Q: What chemical problem does this site on an archaeal SCP2 domain-containing protein pose?

A: It mixes greasy side chains with charged ones, so a binder, here two helices totalling 67 residues, must cover nonpolar surface without stranding charges. All structures and binding effects here are computed, not observed.

Q: These are the starting sequences.

Target: MVGIINNKGDKGSKETLMNAIERFNEKCKTDEKLRNELRDVVKKVNIEIIDDKNYCFVLKNAMISGFDEGTVEKPDITIISNRETINGLMKKEISPFKAYATGKIKIKGSLMDLLRLKEFLN

Binder: SEREELIEAMKEAVREMGEVTEKEMIATMRFVMALFGVDDEEELREAREYIRREVKELVEEIFGLLD

Co-folded model of the target and the binder:
């Protein structure tokens, strides 16, 4: 009868991602530079969390909408990670750039995959 | 010569691919950083420079194969 240590993990990455999305959408409303950088970006996004569930949404007009469980068939971007890394990102214990550079998150897409070609050319 | 013209056309296509790839990766990283609440300008600059360097190295390696 060991009690559950903390039930935050039971709601898992869904609530964490919903909060991140809400903050992202609010930030884009107030940060003109960020909004302009993303204005023409249209991406279908899958987030695959290996030890949790998969999620999807659409980024368009510097706004995320359509957040749901599951994946879309032809995403423009797939972000692959695990619960530990997602939690560390949200707690700001590791930056997204450093997580990407060290392989703790993987970002796949047709153009993003071209950098994997460098490893074959070396 | 025809060979030299072909090689230069291939290099131009590779250069264009590199420009598109760089823009796409920078926009993607900016989005991912914003999703996780990062707006530190030094970190943003570091990420952009890393991506530019990686793409430049890829293009240069491909150019070497065409020579």
């Amino acid at each position: 009868m060991v009690g559950i240590i903390n039930n935050k993990g039971d709601k898992g990455s869904k609530e964490t991602l919903m909060n991140a999305i809400e903050r992202f959408n609010e930030k884009c409303k107030t940060d003109e530079k960020l909004r302009n950088e993303l204005r023409d970006v249209v991406k279908k996004v899958n987030i695959e969390i290996i030890d949790d569930k998969n999620y999807c949404f659409v980024l368009k007009n510097a706004m995320i909408s359509g957040f749901d469980e599951g994946t879309v068939e032809k995403p423009d971007i797939t972000i692959i990670s695990n619960r530990e890394t997602i939690n560390g990102l949200m707690k700001k214990e590791i930056s997204p750039f450093k997580a990407y550079a060290t392989g703790k998150i993987k970002i796949k897409g047709s153009l993003m995959d071209l950098l994997r070609l460098k490893e074959f050319l070396n | 010569s025809e060979r030299e013209e072909l090689i230069e056309a291939m290099k131009e296509a590779v250069r264009e691919m590199g420009e598109v790839t760089e823009k796409e990766m920078i926009a993607t990283m900016r989005f991912v950083m914003a999703l996780f609440g990062v707006d530190d300008e030094e970190e943003l600059r570091e990420a952009r420079e890393y991506i530019r360097r990686e793409v430049k190295e890829l293009v240069e390696e491909i150019f070497g194969l065409l020579d």

Each variant is compared with the best design so far, the parent. In the binder, Val14 has no steady contact, while Met25 rests on the target's Met112 and Leu115. Would Val14 to Ile with Met25 to Asn strengthen the grip?

A: Yes, predicted binding strengthens, and this becomes the parent. Ile14 reaches the target's Leu117, and Asn25 hydrogen-bonds to its Ser110. Either the longer nonpolar reach or the polar contact could be responsible.

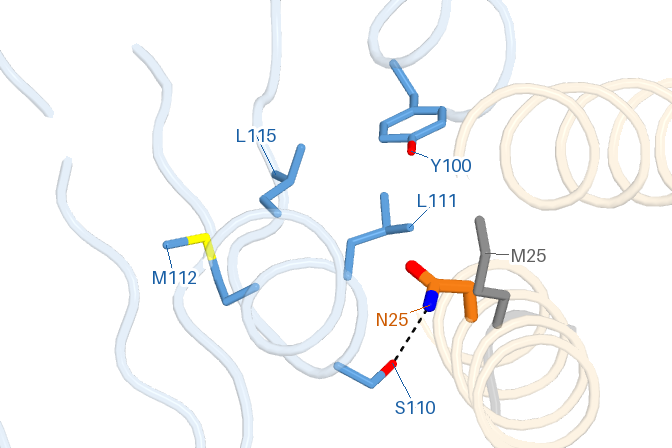
Met25 to Asn near the target's Ser110, Met112 and Leu115, with the old side chain gray, the new one orange and target residues blue. In every panel, a dashed line is a polar contact in that particular model; some don't hold up in repeat predictions, and the text doesn't count them.

Q: The binder's Ala27 grazes the target's Val41, and Tyr50 lies against its Phe97, Tyr100 and Ala101. In what direction, if any, would Ala27 to Gln with Tyr50 to His move binding?

A: It stays about level in the prediction, so the parent stands. Gln27 packs against Val41 while His50 loses Ala101, perhaps an even trade.

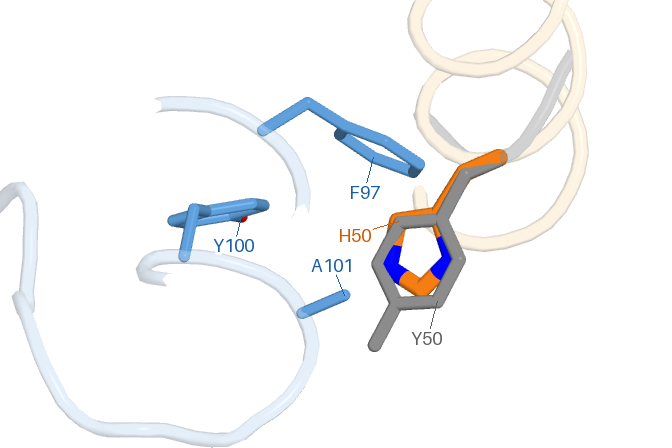
Tyr50 to His beside the target's Phe97, Tyr100 and Ala101.

Q: The binder's Phe31 sits among the target's Phe24, Phe57, Leu59 and Ile64. How would you classify Phe31 to Met, together with Ala27 to Gln?

A: Neutral for predicted affinity, and not kept. Gln27 hydrogen-bonds to the target's Asp40 and Glu37 backbone, while Met31 keeps every partner but Ile64. The pocket seems to accept a flexible nonpolar chain in place of a ring.

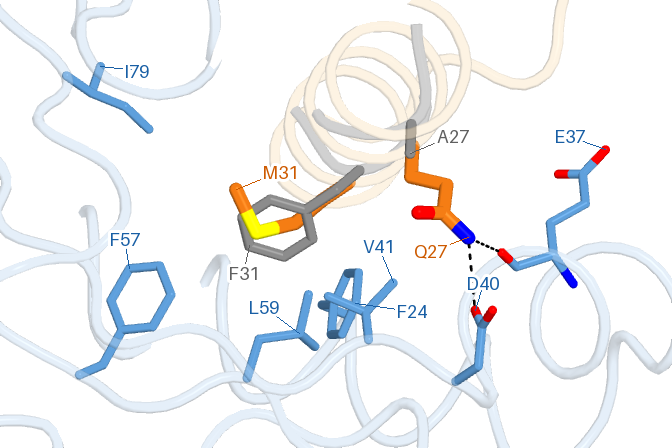
Phe31 to Met and Ala27 to Gln, with the target's Phe24, Glu37, Asp40, Phe57 and Leu59.

Q: The binder's Ala34 touches the target's Phe24 and Leu34, and Glu41 pairs with its Lys33. Is Ala34 to Tyr with Glu41 to Trp expected to enhance or reduce affinity?

A: It is expected to do neither, and the parent stays. Tyr34 adds a hydrogen bond to the target's Glu37, but Trp41 gives up the salt bridge and finds no steady partner. The effects may cancel.

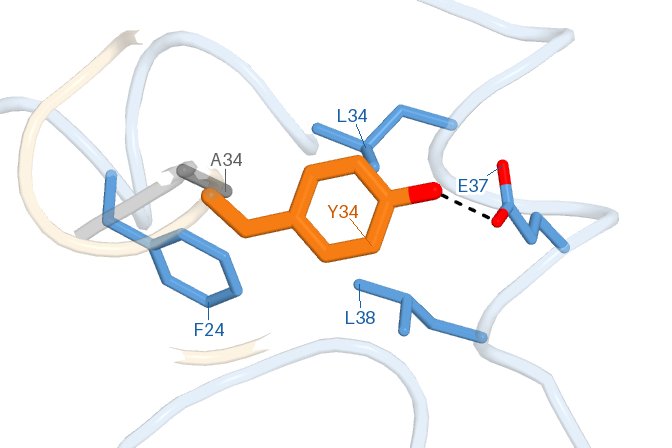
Ala34 to Tyr near the target's Phe24, Leu34 and Glu37.

Q: The binder's Thr21 touches the target's Leu111 and Leu114, and Val32 only skims its Ile79, Pro96, Ile105 and Ile107. After Thr21 to Pro and Val32 to Ile, plus Ala27 to Gln and Phe31 to Met, does it bind more or less avidly?

A: More avidly, the prediction suggests, and all four enter the parent. Pro21 rests on the target's Ser110 and Leu111, and Ile32 settles against Ile79, Pro96 and Ile105, plausibly filling spare room. The Gln27 and Met31 pair was neutral before, which points to Pro21, Ile32 or the combination.

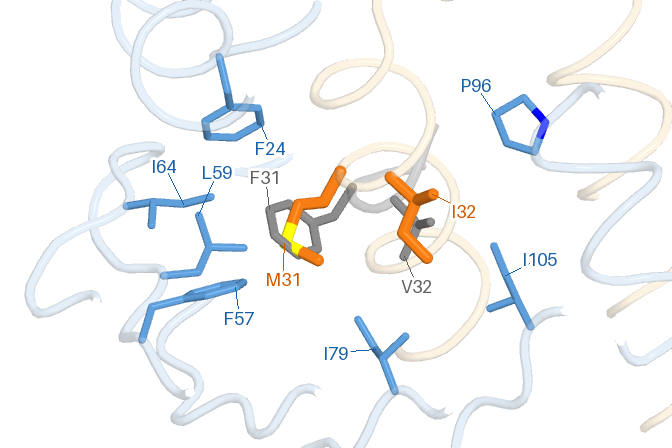
Phe31 to Met and Val32 to Ile among the target's Phe24, Phe57, Ile79, Pro96 and Ile105.

Q: The binder's Glu24 forms a salt bridge with the target's Lys43 and hydrogen bonds with its Ser110. Asn25 now just brushes the target's Tyr100, Ile107 and Leu111. Would Glu24 to Ser with Asn25 to Gln tighten the grip?

A: No, the modelled grip weakens greatly, so both are dropped. Ser24 keeps only a hydrogen bond to Lys43, and Gln25 makes little contact. Losing the glutamate's charge and reach is a likely cause, though not isolated here.

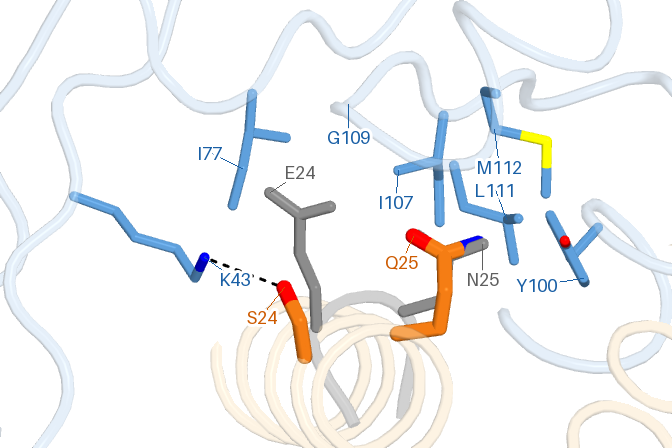
Glu24 to Ser and Asn25 to Gln near the target's Lys43, Ile77, Tyr100 and Ile107.

Q: The binder's Glu61 pairs with the target's Lys118. Which way, if any, would Glu61 to Gly move binding?

A: Sharply downward in the prediction, leaving the parent in place. Gly61 has no steady contact. It removes the charge pair and, being so flexible, probably loosens the second helix too.

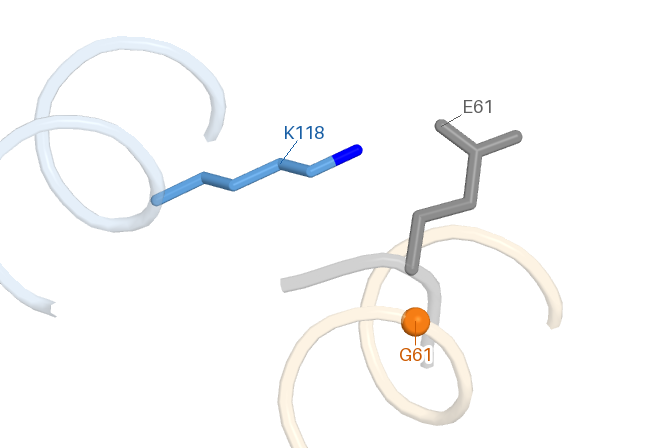
Glu61 to Gly beside the target's Lys118.

Q: The binder's loop residue Asp39 pairs with the target's Lys27 but lies near its like-charged Asp31. Ile62 rests on the target's Leu114 and Lys118. Is Asp39 to Leu with Ile62 to Leu best classed as enhancing, reducing or neutral?

A: Strongly affinity-reducing, as computed, and discarded. No reliable bound arrangement emerges, so there are no new contacts to read. Leucine may suit the charged patch poorly, but either mutation could be responsible.

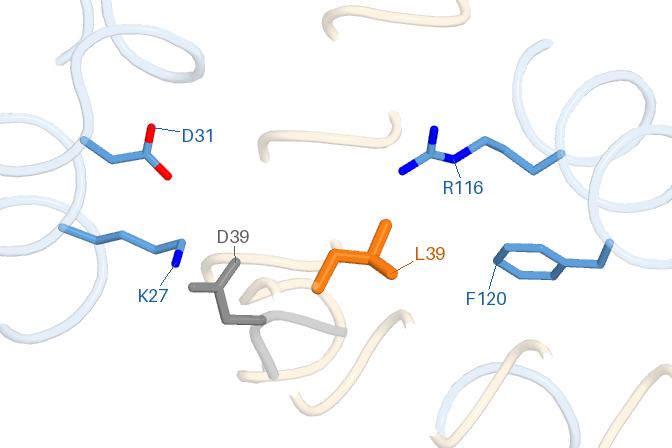
Asp39 to Leu with the target's Lys27 and Asp31.

Q: The binder's Ala47 and Tyr50 both touch the target's Phe97, and Tyr50 also meets its Tyr100 and Ala101. Is Ala47 to Ile with Tyr50 to Trp expected to raise or lower affinity?

A: It is expected to lower it greatly, and the parent holds. Both new residues touch Phe97, but Trp50 loses the other two partners. The added bulk may keep the helix from seating closely.

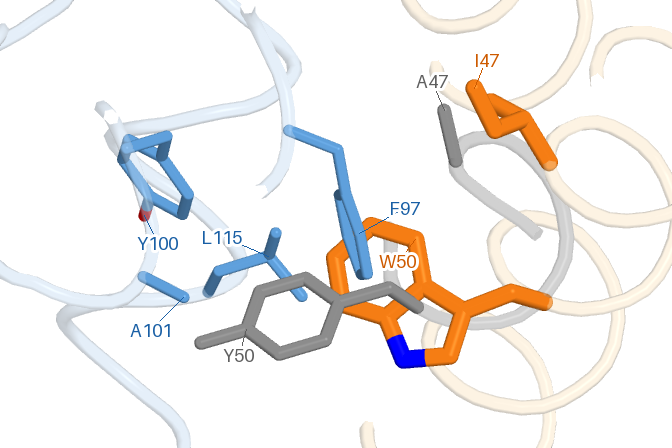
Ala47 to Ile and Tyr50 to Trp against the target's Phe97, Tyr100 and Ala101.

Q: After Ala47 to Pro alone, at that same contact with the target's Phe97, is binding more or less avid?

A: Far less avid, by prediction, so it is set aside. The complex has no dependable placement. Proline lacks a backbone amide hydrogen and probably disrupts the helix here.

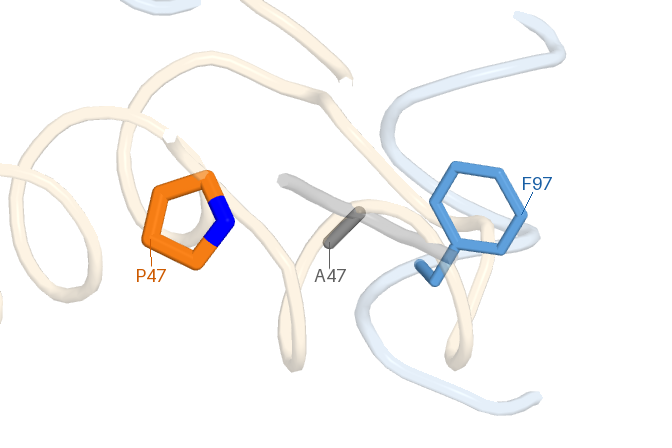
Ala47 to Pro beside the target's Phe97, with the variant laid onto the parent's pose.

Q: Would Ala47 to Asn, again facing the target's Phe97, strengthen the hold?

A: No, the predicted hold is much weaker, and alanine stays. Asn47 hardly reaches the ring, and the binder's Glu43 loses its hydrogen bond to the Phe97 backbone. Taken together, the variants suggest this spot suits a small, nonpolar, helix-friendly residue.

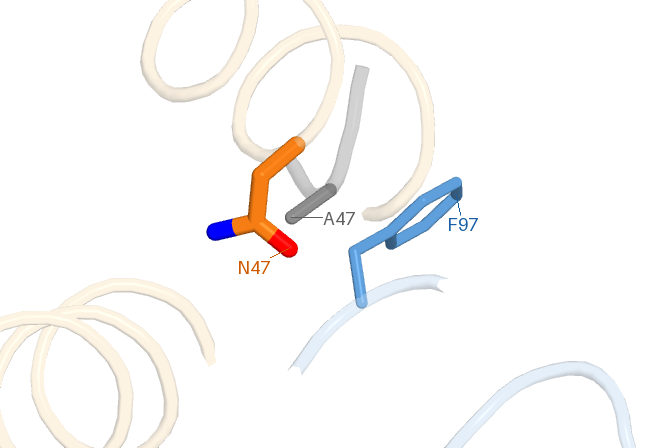
Ala47 to Asn beside the target's Phe97.

Q: The binder's Tyr50 still lies on the target's Phe97, Tyr100 and Ala101. Where, if anywhere, would Tyr50 to His alone move binding?

A: Upward in the prediction, giving a new parent. His50 keeps all three partners, and the binder's Phe36 gains a backbone hydrogen bond to the target's Lys92. A smaller ring may seat more easily, though the contacts don't clearly explain the gain. Histidine brought no improvement when paired with Gln27 in an earlier parent, so context seems to matter.

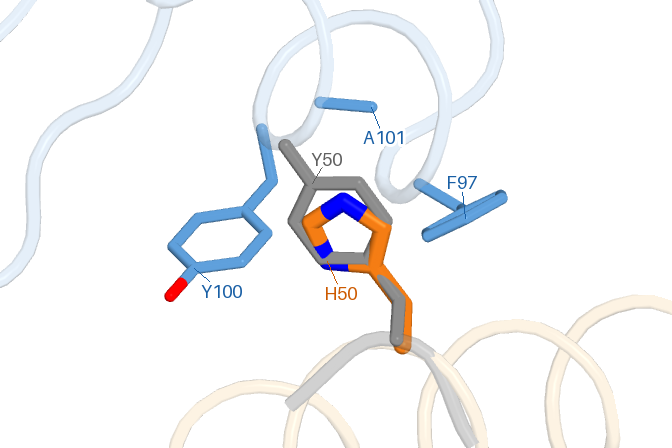
Tyr50 to His against the target's Phe97, Tyr100 and Ala101.

Q: The binder's Arg30 lies along the target's Leu34 and forms a salt bridge with its Glu37. How would you classify Arg30 to Ile?

A: Affinity-reducing in the model, and not adopted. Ile30 touches the target's Glu37 and Leu38 but cannot offset the acid's charge, which probably accounts for the loss.

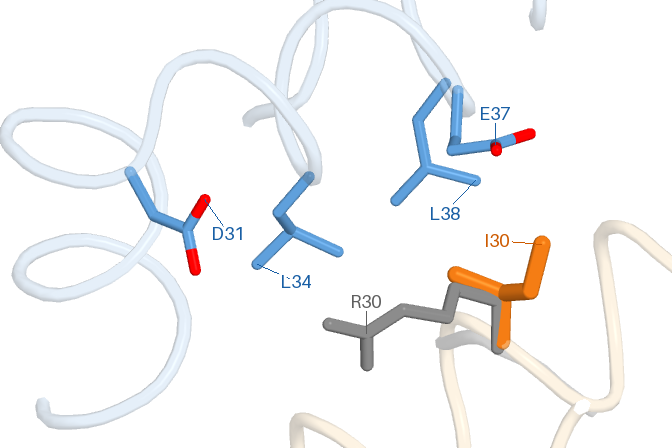
Arg30 to Ile near the target's Leu34, Glu37 and Leu38.

Q: The binder's Lys23 pairs with the target's Asp40, Arg30 and Arg48 pair with its Glu37, and Leu65 touches its Lys118, Leu121 and Asn122. Should Lys23 to Tyr, Arg30 to Asn, Arg48 to Gln and Leu65 to Lys together enhance or reduce affinity?

A: They are expected to reduce it greatly, and none is kept. No trustworthy binding mode appears. Removing three salt bridges and putting a charge near Lys118 could all contribute.

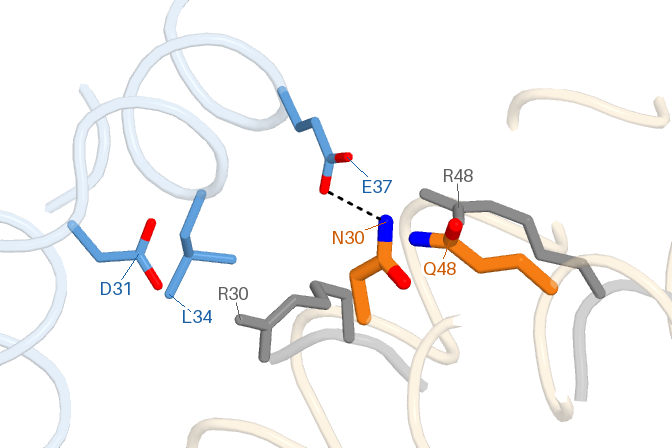
Arg30 to Asn and Arg48 to Gln near the target's Leu34 and Glu37.

Q: The binder's Leu35 contacts the target's Ala20, Ile21, Phe24 and Ile64, and Glu41 pairs with its Lys33. Leu58 meets the target's Leu111, Leu114, Leu115 and Lys118, while Val59 grazes Leu114. After Leu35 to Met, Glu41 to Val, Leu58 to Tyr and Val59 to Phe, is binding more or less avid?

A: Much less avid, as modelled, so the parent remains. Tyr58 adds hydrogen bonds to the target's backbone and Phe59 packs against Leu114, but Met35 loses Ile21 and Val41 loses the salt bridge. The two rings may also crowd the interface, though no single cause can be separated.

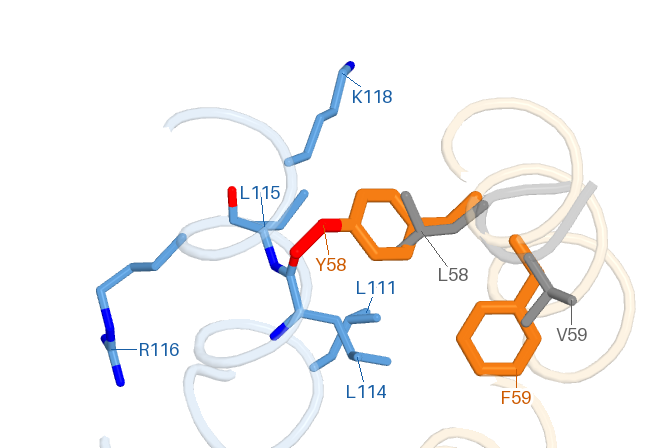
Leu58 to Tyr and Val59 to Phe along the target's Leu111, Leu114, Leu115 and Lys118.

Q: The binder's Glu24 touches the target's Ile77 and bonds to its Lys43 and Ser110. Would Glu24 to Leu strengthen the grip?

A: No, the computed grip weakens, and glutamate stays. Leu24 touches all three but forms no salt bridge or hydrogen bond. As with serine, the missing carboxylate is the likely reason.

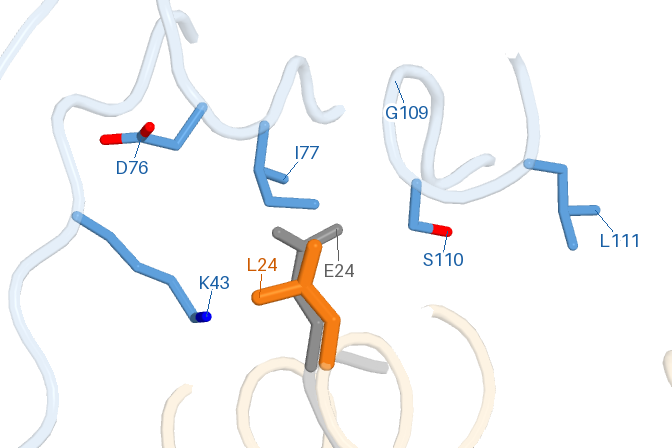
Glu24 to Leu near the target's Lys43, Ile77 and Ser110.

Q: Which design is best overall?

A: The parent carrying Val14 to Ile, Thr21 to Pro, Met25 to Asn, Ala27 to Gln, Phe31 to Met, Val32 to Ile and Tyr50 to His. Its predicted binding is far better than the starting design's, with a confidently modelled interface.

Final sequence: SEREELIEAMKEAIREMGEVPEKENIQTMRMIMALFGVDDEEELREAREHIRREVKELVEEIFGLLD

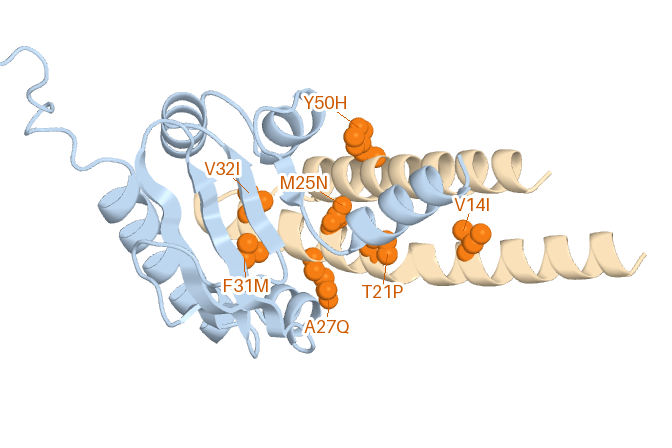
The final complex, with the target pale blue, the binder pale orange and side chains that differ from the start as orange spheres.

Q: What does this target want from a binder?

A: The predictions favor a nonpolar core at binder positions 31, 32, 35 and 36, with Leu58 and Ile62 covering the target's Leu114. Against the target's Phe97, they favor alanine at binder position 47 and a compact ring such as histidine at 50.

Around that core, they favor matched charges: the binder's Glu24 with the target's Lys43, Arg30 with its Glu37, and Glu61 with its Lys118. The binder's Lys23, Asp39 and Arg48 also form salt bridges, though none was tested alone. They disfavor trading such charges for greasy side chains, putting proline at 47 or glycine at 61, and probably adding bulk against Phe97.